# Fitting an antibody to a STAS/SEC14 domain-containing protein

A protein surface that mixes greasy side chains with amides and charges poses a double problem: a binder must cover the nonpolar parts without stranding polar groups away from water. Here the surface belonged to a STAS/SEC14 domain-containing protein from Alteromonadales, and the binder was an antibody Fv. All structures and outcomes came from a prediction model, not from measurement, and real binding may differ.

Target: MKQHGSYQLELRDRTIIVRFTAAWNRETAESMCRDFLELAQTLAAKPWACLVDLRDWGLGGPEVMEPIFEVNHWCAANNQQFEAVVCSKQLQQFFIQQLHTALPNTESRFFETEAEALDWLNDKGFC

Starting design: VH: QVQLQQSGAELMKPGASVKISCKATGYTYRGYYIAWVKQRPGHGLEWIGEILPYKGKINYNEKFKGKATFTADTSSNTAYMQLSSLTSEDSAVYYCARWISHKFSEVYWGQGTTLTVSS VL: DIQMTQTTSSLSASLGDRVTISCRASQDEEMIVNWYQQKPDGTVKLLIYYTGYLQSGVPSRFSGSGSGTDYSLTISNLEQEDIATYFCQQRSVGTATFGGGTKLEIK

The two are predicted to dock like this:
């Protein structure tokens, strides 16, 4: 099945920046998860951080959540220390909070702007 | 096979407090919420709130702040709801239910605990 | 908070009928809508999650649909075991609200 929605991944030093766009289907989530893990595996031996930009994300159903939830289990076991989330809607925040139940030791915070999220990560020694 | 077993029926006097338990059995991961739901006789379901036992995170329906208090014992997989300063309005069946994060819903429900508050 | 209204509190239908139960949200906000069945003995179970996804073990004669403020649960080919009260539920950040319920009876 074709991907619906899109994502962009960027690595800045030891911080992965990921941006979600439009409504996702399973194929997009699986593709993002594969690409994300390819980058995260290069960081796994030492502490790293993630910035997730959801401002243009149109969400997805349970089939989108399942693969991301499993990637978060891997991240929790592989040294992800911080996650900054940029969102513009309460439902975006709700979806990510559900995924964060797989990240018990990762410190996560929500921001309205990317600038605030980057400032927080800079204070933690990232980006 | 996740199952939720609640404590038995309670008969209480006005002004007392009661603590209802909800024990989960079966293999489960720890990143799930337990919700509490009230149903008065002849009425619908009313969400009281939820607890994430492993992190101790709690969300209360504003209507029940001060009435309900959630706790949990992760070593025994048991969640608790305490209801304080009981009145006849607290007479109801109370359910616990397990929220499954990637389904966005309460998938497993306890059998209910009947609370009767009468003079 | 979003209120969920089920304007039909009681509904009678015949075996084999197609029945639709409606639920309306007070606001057109993004939210998650689930449907639950409560049997006469008090047993509650999930039927439909996230508007239209069928929970495992639920018969395929149940379906859900909706968007915006209007949501519905449909039972095709009504069976005796479908005698129950049906609740919609909205879910959002740190809160949940049930509809008032629709009691389904067989004529």
């Amino acid at each position: 099945m074709k991907q619906h929605g899109s994502y962009q991944l960027e690595l800045r030093d030891r911080t992965i920046i990921v941006r979600f766009t439009a409504a996702w289907n399973r194929e997009t989530a699986e593709s993002m998860c594969r690409d994300f893990l390819e980058l995260a595996q290069t960081l796994a031996a030492k502490p790293w951080a993630c910035l997730v930009d959801l401002r243009d994300w149109g969400l997805g159903g349970p089939e989108v959540m399942e693969p991301i939830f499993e990637v978060n289990h891997w991240c929790a076991a592989n040294n992800q220390q911080f996650e900054a989330v940029v969102c513009s809607k309460q439902l975006q925040q709700f979806f990510i909070q559900q995924l964060h139940t797989a990240l018990p030791n990762t410190e996560s915070r929500f921001f309205e702007t990317e600038a605030e999220a980057l400032d927080w990560l800079n204070d933690k020694g990232f980006c | 096979q996740v199952q939720l077993q609640q404590s038995g029926a309670e008969l209480m006097k006005p002004g007392a407090s009661v603590k209802i338990s909800c024990k989960a059995t079966g293999y489960t991961y720890r990143g799930y919420y337990i919700a509490w739901v009230k149903q008065r006789p002849g009425h619908g379901l009313e969400w009281i709130g939820e607890i994430l036992p492993y992190k101790g995170k709690i969300n209360y329906n504003e209507k029940f702040k001060g009435k309900a208090t959630f706790t949990a014992d992760t070593s025994s997989n048991t969640a608790y709801m305490q209801l304080s300063s009981l009145t006849s309005e607290d007479s109801a069946v109370y359910y616990c239910a397990r929220w499954i994060s990637h389904k966005f819903s309460e998938v497993y429900w306890g059998q209910g605990t009947t609370l009767t508050v009468s003079s | 908070d979003i209120q969920m209204t089920q304007t039909t509190s009681s509904l009678s239908a015949s075996l084999g009928d197609r029945v639709t139960i409606s639920c309306r949200a007070s606001q057109d906000e993004e939210m998650i809508v689930n449907w639950y069945q409560q049997k006469p003995d008090g047993t509650v179970k999930l039927l439909i999650y996230y508007t239209g996804y069928l929970q495992s073990g639920v018969p395929s004669r149940f379906s859900g649909s909706g968007s915006g403020t209007d949501y519905s649960l449909t039972i095709s080919n009504l069976e005796q075991e479908d005698i129950a009260t049906y609740f919609c539920q909205q879910r959002s950040v740190g809160t949940a609200t049930f509809g008032g319920g629709t009691k389904l009876e067989i004529k």

Residues were numbered sequentially along each chain, without an antibody numbering scheme. Each round was compared with the parent, the best design up to that point. The starting design had no reliable placement on the target, so its contacts were unknown.

## Round 1: heavy-chain phenylalanine 104 to asparagine

An aromatic ring in CDR-H3, with no assignable partner, became a small amide. Predicted affinity decreased. The mutant also lacked a reliable placement, so contacts offered no explanation.

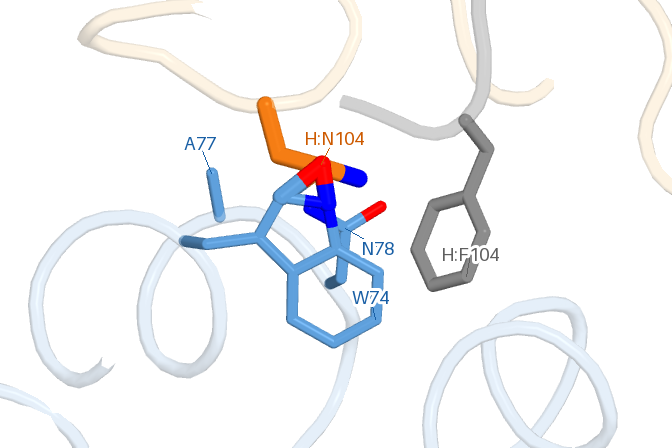
Heavy-chain phenylalanine 104 to asparagine near target Trp74, Ala77 and Asn78, with the parent overlaid on the new pose (old side chain gray, new orange, target blue). Dashes in these pictures mark polar contacts in a single prediction; the text follows the consensus of the predictions, so the two can differ.

## Round 2: light-chain isoleucine 32 to valine

This mutation shortened a branched CDR-L1 side chain by one carbon. The design was predicted to bind worse, and its position on the target stayed uncertain.

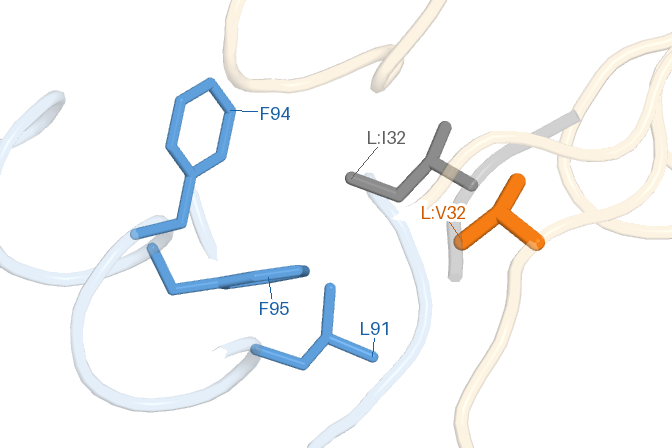
Light-chain isoleucine 32 to valine, with target Leu91, Phe94 and Phe95.

## Round 3: light-chain tyrosine 50 to tryptophan

A phenol in CDR-L2 gave way to a larger indole. The swap was expected to hurt binding, and the added aromatic surface brought no defined interface.

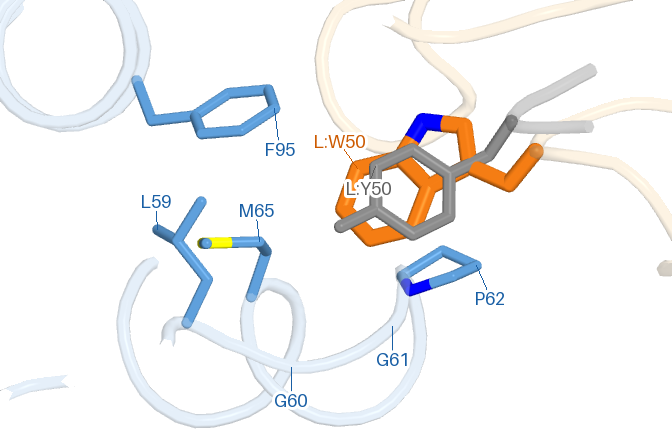
Light-chain tyrosine 50 to tryptophan, with target Gly60, Pro62, Met65 and Phe95.

## Round 4: heavy-chain tyrosine 33 to aspartate, light-chain tyrosine 50 to asparagine

Rings in CDR-H1 and CDR-L2 became short polar groups, one of them charged. By the model, this design was less likely to bind. Docking remained unresolved, and neither mutation could be blamed individually.

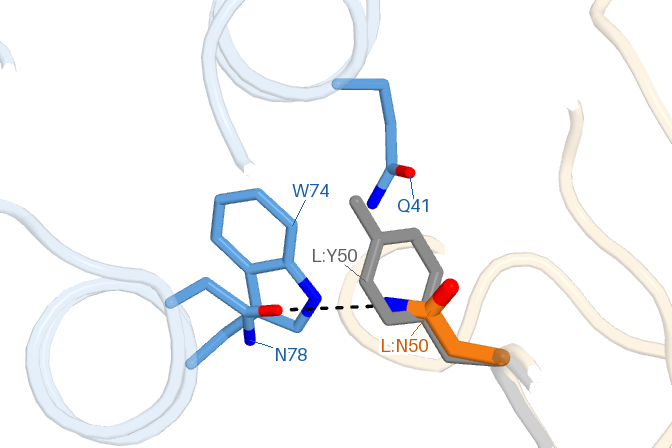
Light-chain tyrosine 50 to asparagine near target Gln41, Trp74 and Asn78, with the parent overlaid on the new pose.

## Round 5: heavy-chain tyrosine 33 to leucine, light-chain serine 92 to asparagine

The CDR-H1 ring became aliphatic, while a CDR-L3 hydroxyl became an amide. Together they were expected to reduce affinity. No trustworthy contacts emerged to separate their effects.

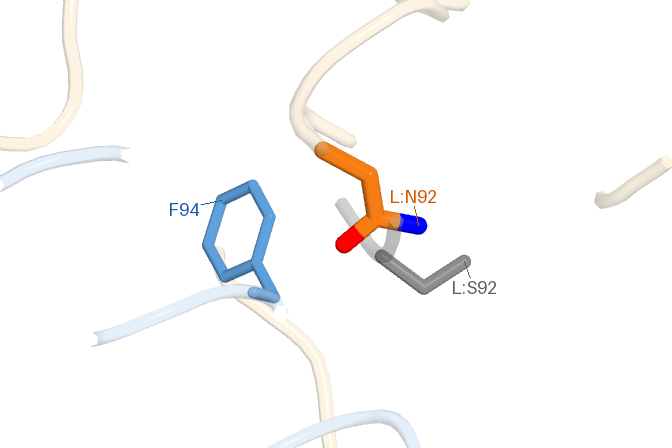
Light-chain serine 92 to asparagine, with target Phe94.

## Round 6: heavy-chain glycine 31 to phenylalanine

A flexible CDR-H1 position acquired a bulky ring. Predicted affinity fell, and the antibody still had no settled orientation.

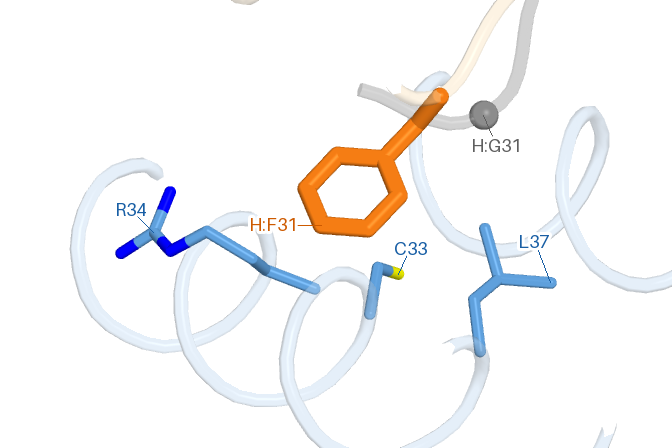
Heavy-chain glycine 31 to phenylalanine near target Cys33, Arg34 and Leu37, with the parent overlaid on the new pose.

## Round 7: light-chain tyrosine 53 to glutamine

This CDR-L2 mutation kept hydrogen-bonding capacity but removed the ring. The mutant was predicted to bind worse, with no dependable structure to show why.

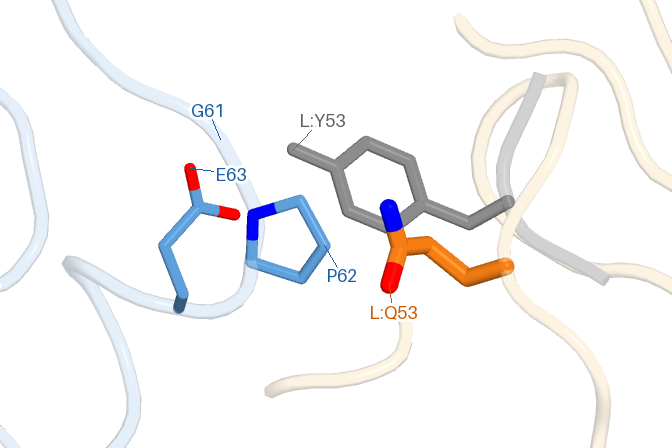
Light-chain tyrosine 53 to glutamine, with target Gly61, Pro62 and Glu63.

## Round 8: light-chain isoleucine 32 to valine, light-chain valine 93 to serine

Both mutations trimmed nonpolar surface, in CDR-L1 and CDR-L3 respectively. The pair was expected to hurt binding, and placement stayed ambiguous. Val32 had already fared poorly alone, but the effect of Ser93 was not isolated.

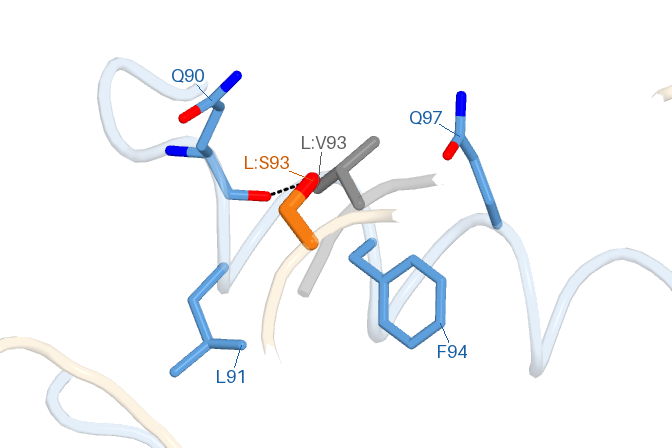
Light-chain valine 93 to serine, with target Gln90, Leu91, Phe94 and Gln97.

## Round 9: light-chain tyrosine 53 to valine

Here the CDR-L2 ring became a small hydrophobic group. The model judged binding less likely and found no convincing arrangement. Like glutamine, valine did not match tyrosine in this background.

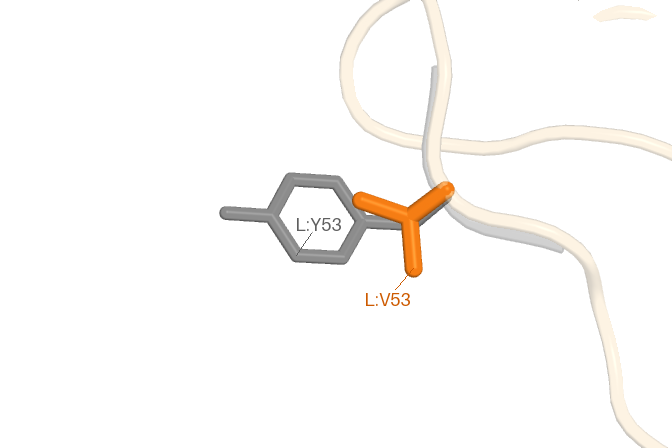
Light-chain tyrosine 53 to valine, with the parent overlaid on the new pose and no target residue close enough to draw.

## Round 10: heavy-chain tyrosine 29 to phenylalanine

Only a hydroxyl was removed from CDR-H1. Predicted affinity decreased, for reasons the uncertain docking could not reveal. The starting design remained the parent.

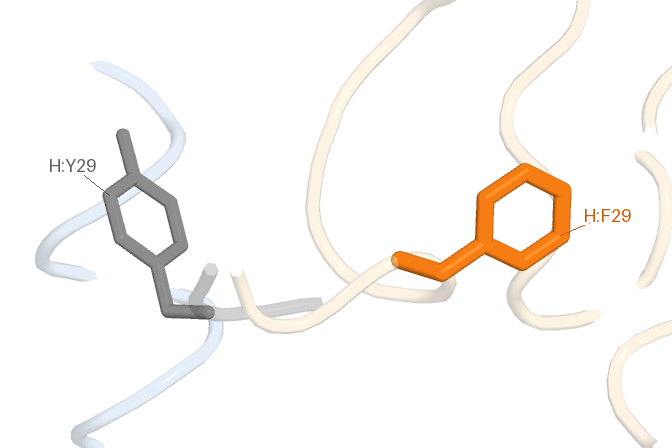
Heavy-chain tyrosine 29 to phenylalanine, with the parent overlaid on the new pose and no target residue close enough to draw.

## Round 11: heavy-chain tryptophan 99 to arginine

A rigid CDR-H3 indole, whose contacts were unknown, became a flexible, positively charged side chain. Predicted affinity increased greatly, and this design became the parent.

The antibody now had a defined placement, with Arg99 hydrogen-bonded to target Gln98. Arginine offers several donors on a long tether, which probably suited the glutamine amide. Removing the bulky indole may also have let the loop settle against the target.

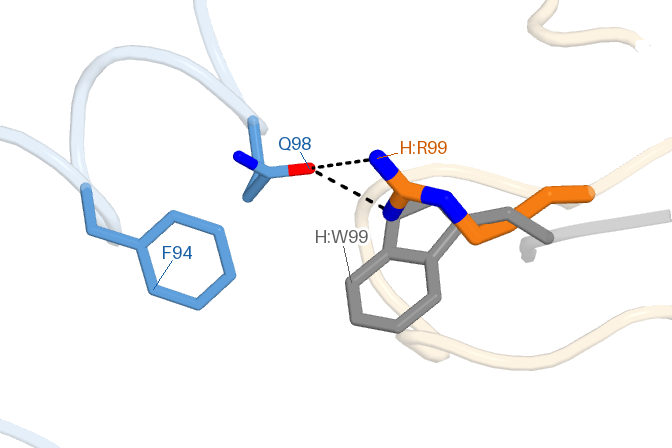
Heavy-chain tryptophan 99 to arginine, with target Phe94 and Gln98.

## Round 12: heavy-chain phenylalanine 104 to asparagine

The mutation from round 1 recurred in the Arg99 parent, where Phe104 lay against target Met65, Phe94, Phe95 and Gln98. The mutant was predicted to bind far worse and was discarded.

The defined placement disappeared. The ring had probably anchored CDR-H3 on a largely hydrophobic patch that a short amide could not cover. Asparagine was disfavored in both backgrounds, but cost more when there was an interface to lose.

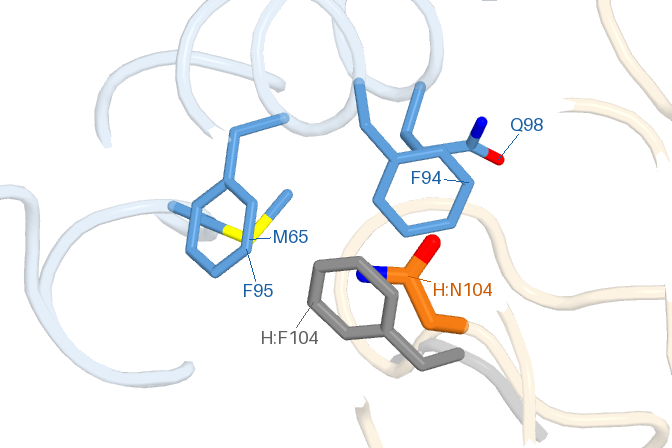
Heavy-chain phenylalanine 104 to asparagine, with target Met65, Phe94, Phe95 and Gln98.

## Round 13: heavy-chain tyrosine 32 to asparagine

Tyr32, in CDR-H1, made no persistent contact with the target. Replacing it was expected to reduce affinity, so the parent was retained.

Asn32 made no lasting contact either, but heavy-chain Ser101 lost its hydrogen bond to the backbone of target Gln98. The tyrosine may have acted indirectly, bracing the neighboring loops.

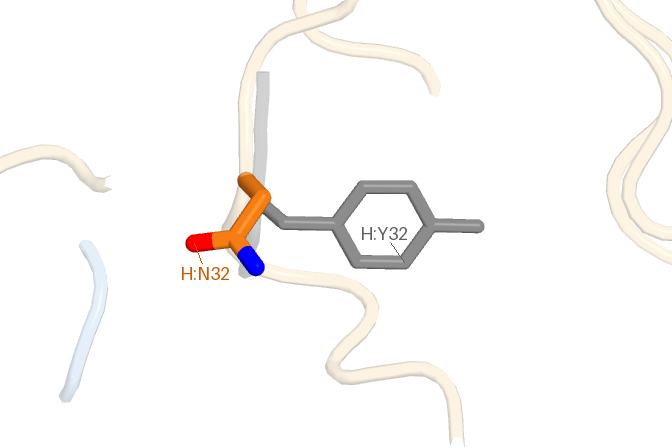
Heavy-chain tyrosine 32 to asparagine, with no target residue close enough to draw.

## Round 14: heavy-chain glycine 31 to asparagine, heavy-chain serine 101 to tyrosine

Gly31, in CDR-H1, only grazed target Thr101. Ser101, in CDR-H3, rested against target Gln98 and Thr101, hydrogen-bonding to the backbone of the former and to the latter. The double mutant was predicted to bind better and became the parent.

Asn31 now lay against target Thr101 and hydrogen-bonded to its backbone. Tyr101 gave up the serine's hydrogen bonds but spread over target Met65, Glu66, Phe69 and Gln98.

Other contacts shifted too. Heavy-chain Tyr33 reached target Gln97, while heavy-chain Lys55 met target Pro104 and hydrogen-bonded to the backbone of target Leu103. Heavy-chain Tyr54 left target Pro104, and heavy-chain His102 left target Glu66 and Phe69. Broader aromatic packing and a new polar anchor plausibly outweighed the losses, but neither mutation was tested alone.

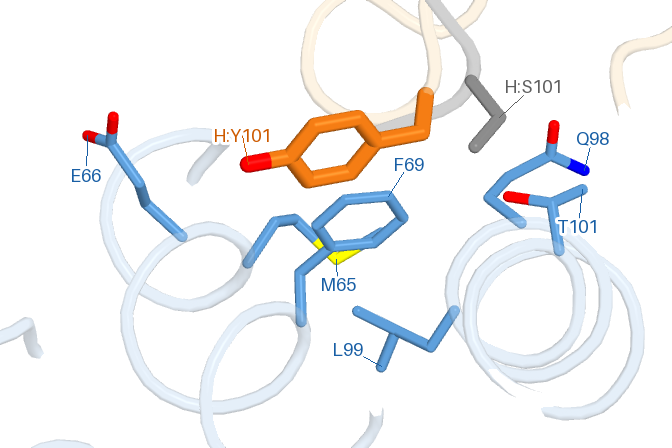
Heavy-chain serine 101 to tyrosine, with target Met65, Glu66, Phe69, Gln98, Leu99 and Thr101.

## Round 15: light-chain arginine 91 to glutamate

Arg91, in CDR-L3, leaned on target Phe94, and the mutation reversed its charge. It was expected to enhance affinity and was kept.

Glu91 still packed against target Phe94. Heavy-chain His102 regained target Glu66, whereas heavy-chain Tyr33 lost target Gln97 and light-chain Tyr53 lost a hydrogen bond to target Glu63. These exchanges did not clearly explain the gain. Removing a positive charge from a binder that already carried heavy-chain Arg99 may have improved the electrostatics.

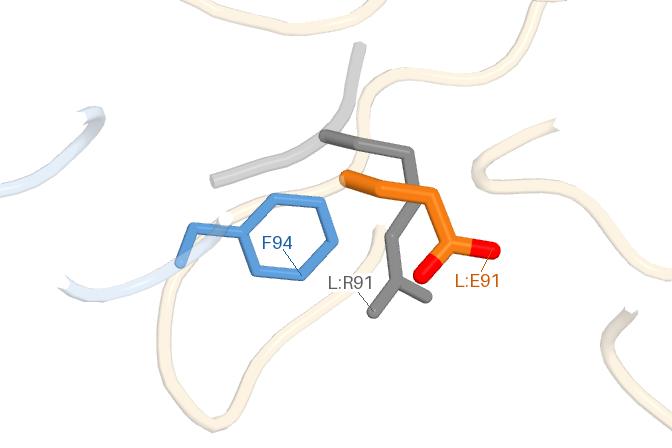
Light-chain arginine 91 to glutamate, with target Phe94.

## The resulting design

The round 15 design was the best overall, carrying heavy-chain Asn31, Arg99 and Tyr101 and light-chain Glu91. It was predicted to bind far better than the start, and its interface was modelled with confidence.

Final design: VH: QVQLQQSGAELMKPGASVKISCKATGYTYRNYYIAWVKQRPGHGLEWIGEILPYKGKINYNEKFKGKATFTADTSSNTAYMQLSSLTSEDSAVYYCARRIYHKFSEVYWGQGTTLTVSS VL: DIQMTQTTSSLSASLGDRVTISCRASQDEEMIVNWYQQKPDGTVKLLIYYTGYLQSGVPSRFSGSGSGTDYSLTISNLEQEDIATYFCQQESVGTATFGGGTKLEIK

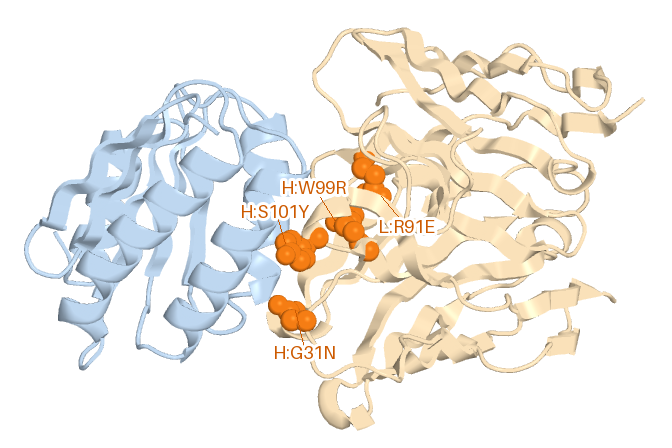
The final complex, with the target pale blue, the binder pale orange and the mutated side chains as orange spheres.

## What this target wanted from a binder

The predictions favored aromatic cover over the target's helical patch. Heavy-chain Phe104 lay on target Pro62, Met65, Phe94, Phe95 and Gln98, and heavy-chain Tyr101 extended that cover to target Glu66, Phe69 and Leu99. Light-chain Tyr49, Tyr50 and Tyr53 gathered around target Pro62. The branched light-chain Ile32 and Val93 flanked target Phe94, alongside light-chain Glu91.

They also favored well-placed polar partners, above all heavy-chain Arg99 for target Gln98. Heavy-chain Tyr29 and Asn31 hydrogen-bonded to the backbone of target Thr101, and heavy-chain Lys55 to that of target Thr106. Light-chain Glu30 formed a salt bridge with target Lys89, although that position was never varied.

The model disfavored tryptophan at heavy-chain 99, arginine at light-chain 91, and a small amide in place of heavy-chain Phe104 or Tyr32, even though Tyr32 made no steady target contact. Replacing heavy-chain Tyr29 or light-chain Ile32, Tyr50 or Tyr53 also lowered predicted affinity, as did phenylalanine at heavy-chain 31. Those tests preceded any reliable placement, so they were weaker guides to what the final interface would tolerate.